The binder covered a largely helical surface of an Rrf2 family transcriptional regulator from unclassified candidate division Zixibacteria. This surface joined the target's N-terminal region to a long helix near its C-terminus and was rich in leucine and phenylalanine, with several charged side chains among them.

Target sequence: MKVSNKADYALHAMLYIASINGKRLCTIDGIAEAENIPREYLAKILKELTQKGFLHSVKGIHGGYRLARPRNEITFLDILEAIEGPLALAFCNMPEAERQGSHKKGQCAATPFFDELKKKVVKELSGLSLGKIDYDKYYPSSTKGNSKAKA

Starting binder, a 73-residue minibinder with three helices: SQKEKDRMRFAEKLKDPENYRAVVASLEMLIARYAALANDFPKGGEVWNMLDRFKNIVKEALQQVFDLVEEHQ

Folding the sequences together gives this model.
Amino acid sequence: MKVSNKADYALHAMLYIASINGKRLCTIDGIAEAENIPREYLAKILKELTQKGFLHSVKGIHGGYRLARPRNEITFLDILEAIEGPLALAFCNMPEAERQGSHKKGQCAATPFFDELKKKVVKELSGLSLGKIDYDKYYPSSTKGNSKAKA
Amino acid sequence: SQKEKDRMRFAEKLKDPENYRAVVASLEMLIARYAALANDFPKGGEVWNMLDRFKNIVKEALQQVFDLVEEHQ
Repeated sequence: MKVSNKADYALHAMLYIASINGKRLCTIDGIAEAENIPREYLAKILKELTQKGFLHSVKGIHGGYRLARPRNEITFLDILEAIEGPLALAFCNMPEAERQGSHKKGQCAATPFFDELKKKVVKELSGLSLGKIDYDKYYPSSTKGNSKAKA
Repeated sequence: SQKEKDRMRFAEKLKDPENYRAVVASLEMLIARYAALANDFPKGGEVWNMLDRFKNIVKEALQQVFDLVEEHQ
């Protein structure tokens, strides 16, 4: 099974934009080239991320994209849910007949098990923000001028 | 305890092969999905490590299902 290209591309685009550290705007062409994402598909993804409050777009010759929120306030869970919808729905896959009866009664025998699993998974995915990434190590071209940034 | 009662009810549901297969398949799909996503990130980096920990959490849950079924045979 393949993770959707959209989620994969969105994560990579967001990491690249975060690696620039919000000090300058990222153009579509710059992101597409850096992350090897088809330009037309990237444009759609960036528009969606902007509409959902993750990015600001700025028009003009010096325009582009930057994070709308600090790196430490954007989690991987936030991005995945923005693109693919809530993860919670993936954890209750009992057969249709069981789901219909058990879920309506609120007494599905599997519910406590999946609720506990969901809590652990959500905690893990919400525990990594874009602010915890070692950009100097993994995006050195983006951070080369910033390695001793004091201002 | 309520936790033990919940586990026994779940074990009873798992005796139905259709329920068992659905639960196992759901957990296996999560493991596979996030293993595939992790493959697009540098091994040993923060993203890879997070997705690996996520995967291991689900693997532990799958093992709990196997243990529960064996325990209540």

All structures were predicted, and every statement about binding rested on a computed assessment of their interfaces rather than on measurement. Each variant was made from the best design so far and compared with it.

The first variant, R9L/K13F, replaced two basic residues in binder helix 1, both of which lay against target Ala109. The modelled interface improved greatly, and both substitutions were carried forward. Leu9 only grazed Ala109, whereas Phe13 spread over target Cys108, Ala109 and Ala110. An aromatic ring probably suited these small nonpolar residues better than a charged chain, although the two substitutions were not separated.

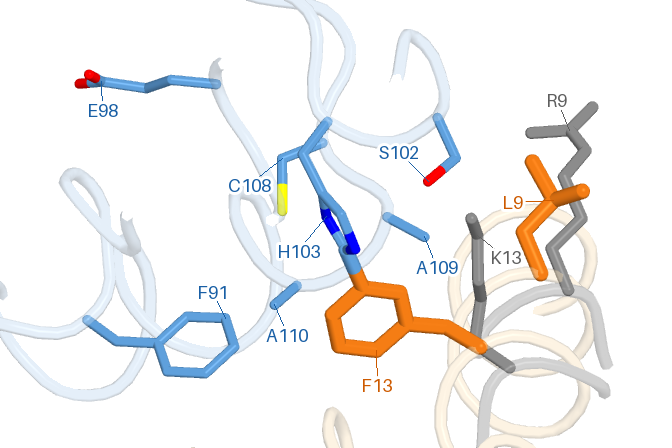
K13F and R9L near target Cys108, Ala109 and Ala110, with old side chains in gray, new ones in orange and target residues in blue. Dashes in these pictures mark polar contacts in a single prediction; the discussion ignores those that don't recur across predictions.

L51A/V58Y altered binder helix 3, where Leu51 had no consistent target contact and Val58 lightly touched target Leu117 and Val121. Predicted binding was much weaker. Tyr58 reached both residues and target Leu87, but binder Met50 lost contact with target Glu124 and Leu125. The bulky ring may have displaced the helix, or the alanine may have loosened the binder's own packing.

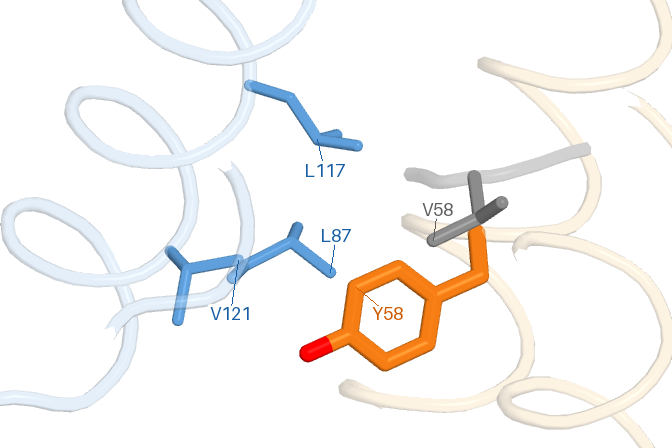
V58Y beside target Leu87, Leu117 and Val121.

In binder helix 2, N19L/L37D changed Asn19, which lacked a steady partner, and Leu37, which rested on target Asp8 and Leu11. The pair was predicted to be strongly deleterious. Leu19 merely brushed target His103, and Asp37 kept only a marginal contact, with target Val3. Replacing a hydrophobic side chain with a carboxylate near the acidic Asp8 was the likelier cause.

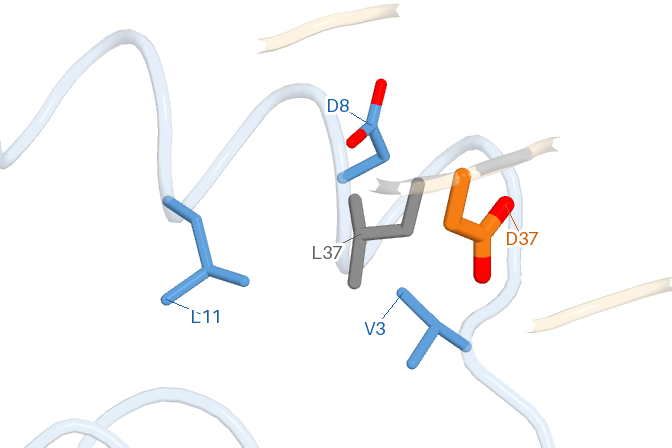
L37D with target Val3, Asp8 and Leu11.

M50R/I57S replaced binder Met50, which contacted target Phe76, Glu124, Leu125 and Leu128, and binder Ile57, which lay along target Lys120, Val121 and Glu124. This variant was a far poorer predicted binder. Arg50 formed a salt bridge with Glu124 and a hydrogen bond to its backbone but left Phe76 and Leu125, while Ser57 scarcely reached the target. The new polar bonds apparently could not repay the lost nonpolar packing.

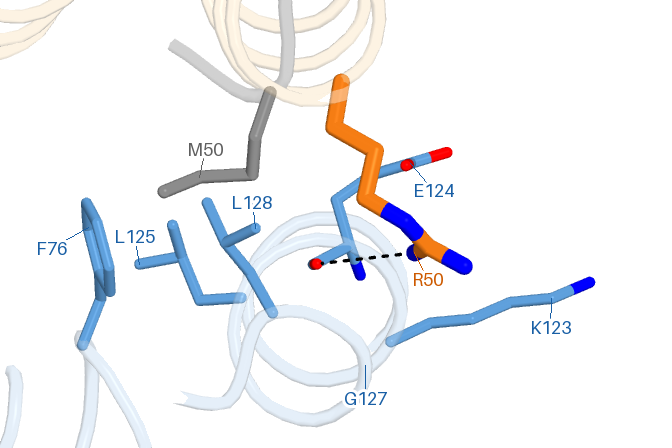
M50R among target Phe76, Glu124, Leu125, Gly127 and Leu128.

A22S/V47T introduced hydroxyl groups at binder Ala22, which touched target Met94, and binder Val47, which touched target Phe76. The modelled interface deteriorated sharply. Ser22 lay against target Phe91, and Thr47 remained on Phe76. Since the side chains changed little in size, the cost may have come from burying polar groups against aromatic rings, or from the lower helix propensity of serine and threonine.

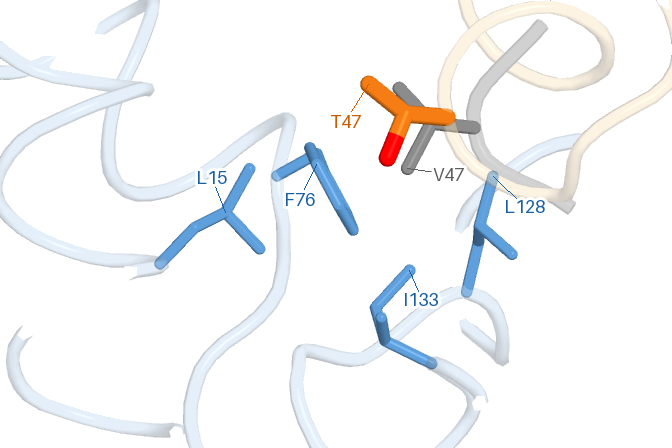
V47T near target Leu15, Phe76, Leu128 and Ile133.

Binder Leu27 sat against target Phe113 and Phe114, and binder Gln64 just reached Phe113. With L27F/Q64D, predicted binding was weaker. Phe27 kept both aromatic partners and added target Leu117, while Asp64 remained peripheral. These contacts did not explain the decline, though crowding by the ring or a helix-weakening aspartate could have contributed.

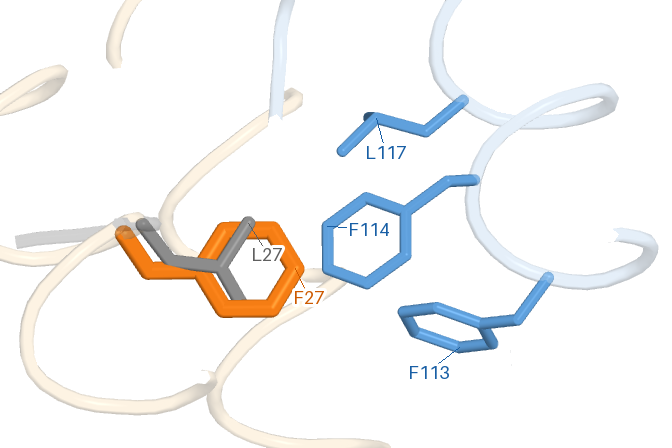
L27F with target Phe113, Phe114 and Leu117.

V23L/P42Q changed binder Val23, which met target Phe114, and Pro42, which met target Tyr138 from the loop between binder helices 2 and 3. The result was a much poorer predicted binder. Both contacts survived and Leu23 added target Phe113, but others disappeared, including that between binder Phe13 and target Cys108. A longer side chain or a loop no longer stiffened by proline might have shifted the fit.

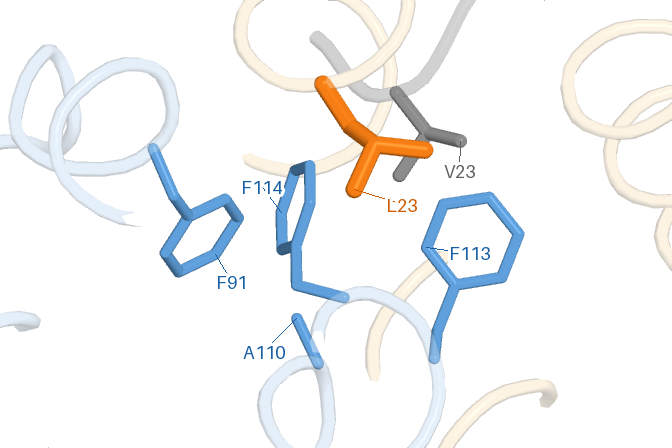
V23L beside target Phe91, Ala110, Phe113 and Phe114.

D6I/F10V placed β-branched residues in binder helix 1, where Asp6 contacted target Pro112 and Phe10 covered target Ala110 and Phe113. The substitutions were predicted to be highly deleterious. The binder could no longer be positioned reliably, so new contacts could not be assigned. Loss of the aromatic ring and destabilization of the helix were both plausible causes.

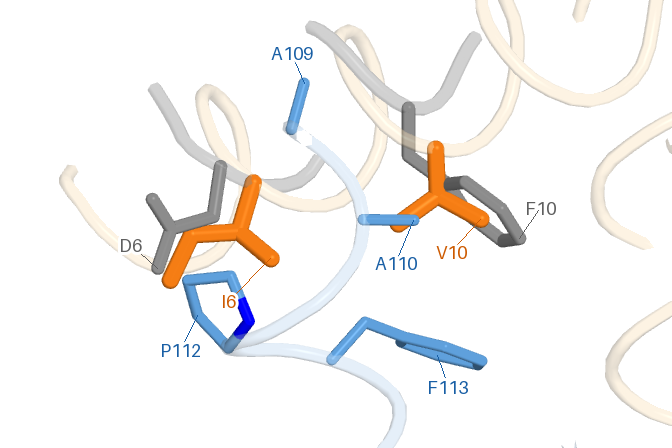
F10V and D6I with target Ala109, Ala110, Pro112 and Phe113.

E18P/L37F removed binder Glu18 from the vicinity of the similarly charged target Glu96 and enlarged binder Leu37, which lay on target Asp8 and Leu11. The combination was predicted to be neutral and was not retained. Pro18 had no regular partner, while Phe37 extended its contacts to target Val3, Phe76 and Leu80. The salt bridge from binder Arg33 to target Glu84 was lost. The site appeared to accommodate a larger hydrophobic residue, though gains and losses may have cancelled.

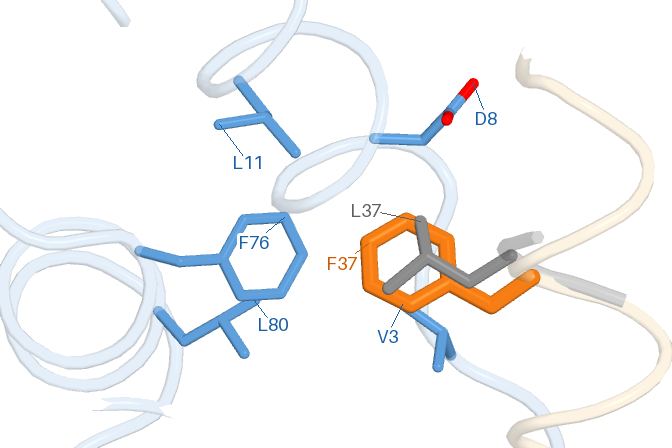
L37F among target Val3, Asp8, Leu11, Phe76 and Leu80.

L30I/V58M exchanged hydrophobic residues at binder Leu30, which contacted target Leu89, and binder Val58, at the fringe of target Leu117 and Val121. Predicted binding was essentially unchanged, and the best design so far stood. Ile30 touched target Leu89 and Phe91, and Met58 settled against Leu117. Both positions seemed to tolerate these nonpolar alternatives without a net gain from the added contact.

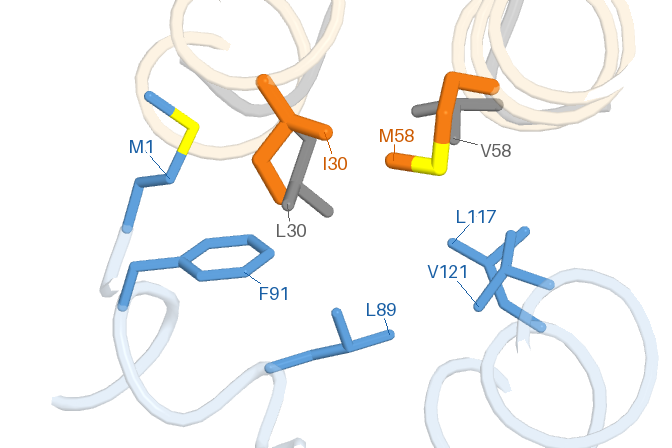
L30I and V58M near target Leu89, Phe91, Leu117 and Val121.

F13L/F41Q replaced two binder rings, Phe13 on target Cys108 through Ala110 and Phe41 on target His12 and Leu15. A large deterioration of the modelled interface followed. Leu13 retained only target Ala109, and Gln41 made only glancing contact with the former partners of Phe41. Reduced nonpolar coverage at both sites probably accounted for the result, in unknown proportions.

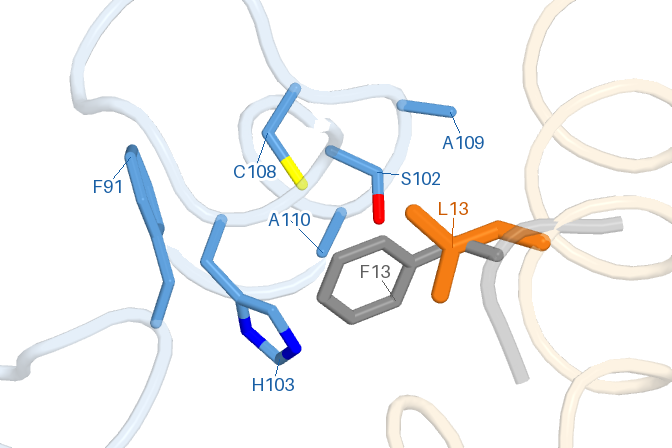
F13L with target Phe91, Cys108, Ala109 and Ala110.

In R33I/A36G, the binder residues replaced were Arg33, which paired with target Glu84, and Ala36, which made no persistent target contact. Predicted binding became far weaker. Ile33 touched target Ser4, the salt bridge was gone, and binder Phe41 moved from target His12 and Leu15 to Tyr138. Binder Val47 also lost target Phe76. Because the salt bridge had vanished without net cost in E18P/L37F, a likelier explanation was that glycine, perhaps with isoleucine, unsettled helix 2 and the following loop.

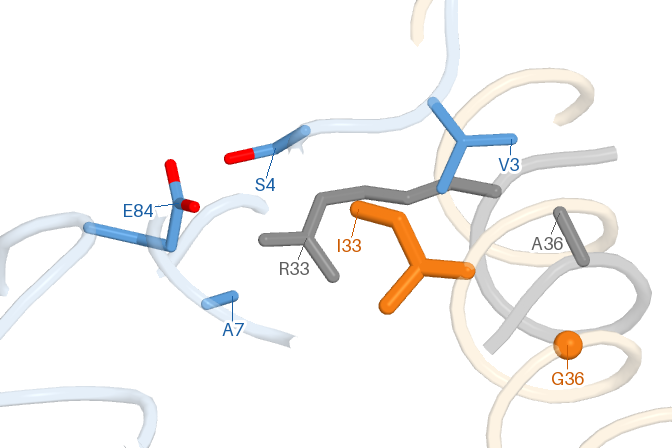
R33I and A36G near target Val3, Ser4, Ala7 and Glu84.

L30V/R53K shortened binder Leu30, next to target Leu89, and binder Arg53, which lay against target Glu124 and formed a salt bridge with it. The variant was a poorer predicted binder. Val30 and Lys53 nevertheless preserved those interactions, leaving no clear explanation in the contacts. Valine may simply have filled its site less fully than leucine or isoleucine.

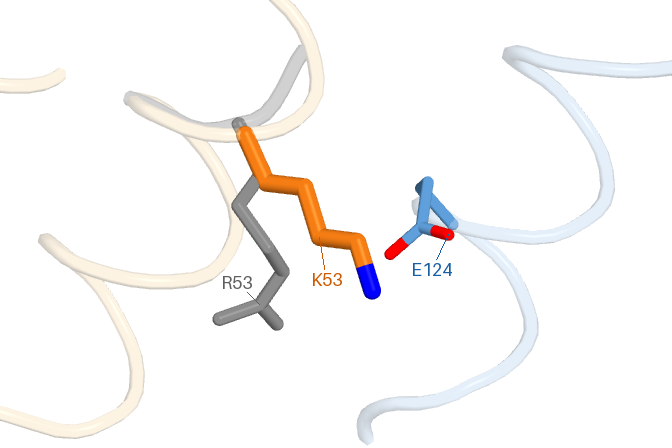
R53K beside target Glu124.

D40S/F54I changed binder Asp40, which touched target His12 and lay close to the negative charge of target Asp8, and binder Phe54, which rested on target Val121 and Leu125. The pair was predicted to be beneficial, and this variant became the best design so far. Ser40 hydrogen-bonded to Asp8 and His12, with a backbone hydrogen bond to His12 as well. Ile54 kept the earlier partners and added target Glu124. Exchanging charge repulsion for hydrogen bonding offered a plausible reason, although a contribution from Ile54 could not be excluded.

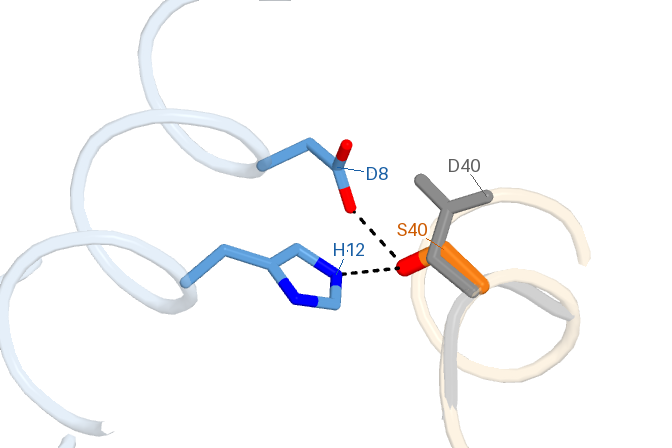
D40S with target Asp8 and His12.

On this new background, R33W/R53K replaced the binder arginines that formed salt bridges with target Glu84 and Glu124, respectively. The modelled interface neither improved nor deteriorated appreciably, and the arginines were kept. Trp33 lay against target Val3 and Ala7, while Lys53 maintained the bridge to Glu124. Nonpolar contact may have compensated for the lost charge pair. The tolerance of Lys53 here also suggested that valine had been the greater liability in L30V/R53K.

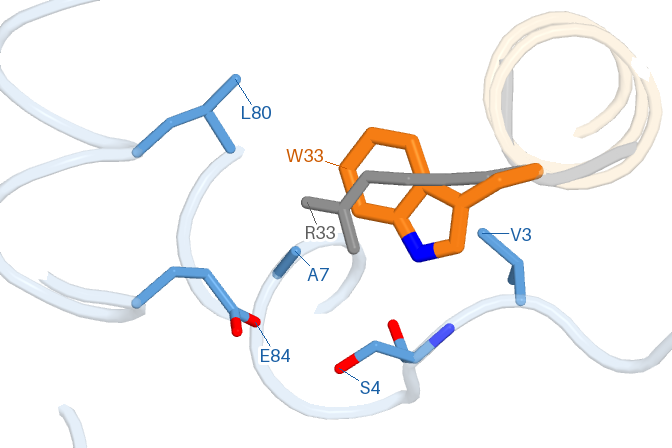
R33W among target Val3, Ser4, Ala7, Leu80 and Glu84.

R33K/I54T altered binder Arg33, the partner of target Glu84, and binder Ile54, which contacted target Val121, Glu124 and Leu125. These substitutions were predicted to be neutral and were not carried forward. Lys33 preserved the salt bridge and touched target Val3, while Thr54 held Val121 and Leu125. Conserved charge at one position and conserved β-branching at the other probably limited the disturbance.

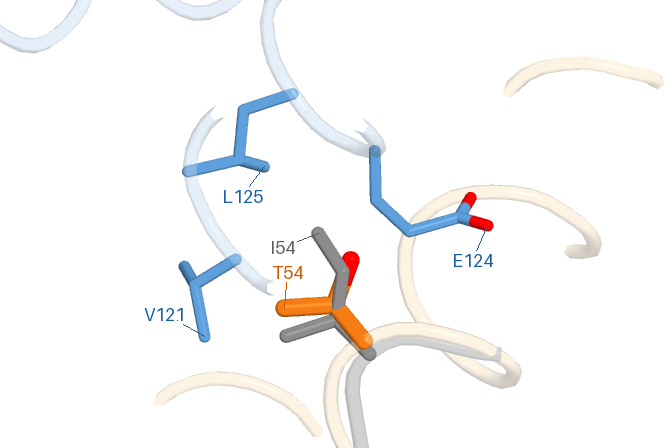
I54T beside target Val121, Glu124 and Leu125.

The best design overall carried R9L/K13F/D40S/F54I. It was a far better predicted binder than the starting design, and its interface was modelled with confidence.

Final sequence: SQKEKDRMLFAEFLKDPENYRAVVASLEMLIARYAALANSFPKGGEVWNMLDRIKNIVKEALQQVFDLVEEHQ

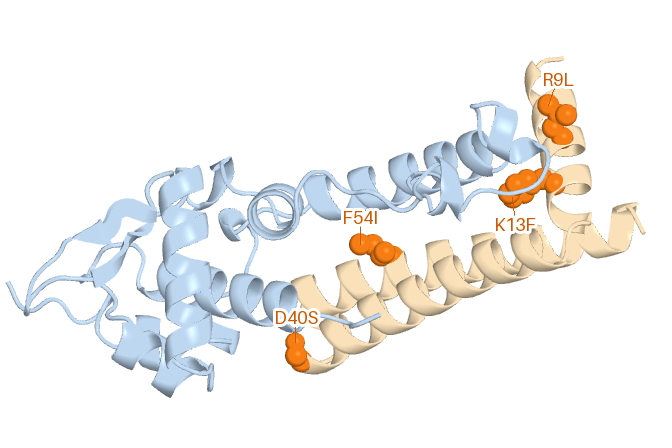
The final complex, with the target in pale blue, the binder in pale orange and the side chains of R9L/K13F/D40S/F54I as orange spheres.

Although paired substitutions left individual contributions uncertain, the predictions favored broad hydrophobic coverage of this target. Aromatic rings were preferred at binder positions 10 and 13, over the target stretch from Cys108 to Phe113, and at position 41, against target Leu11, His12 and Leu15. Between these ends, binder Val23 and Leu27 covered target Phe114, while binder Val47, Met50 and Ile57 supplied nonpolar packing against target Phe76 and the stretch from Lys120 to Leu128. Binder position 30 accepted leucine or isoleucine, position 37 leucine or phenylalanine, and position 54 isoleucine or threonine in place of phenylalanine.

Among polar contacts, the predictions favored a small, neutral hydrogen-bonding residue at binder position 40, facing target Asp8 and His12. Either basic residue at position 53 could pair with target Glu124, and position 33 tolerated arginine, lysine or tryptophan. The changes to avoid, as judged from the poorer predicted binders, were acidic residues near target Asp8, polar replacements at binder positions 41, 47, 50 and 57, a bulky ring at position 58, and substitutions likely to loosen the end of helix 2 or its adjoining loop.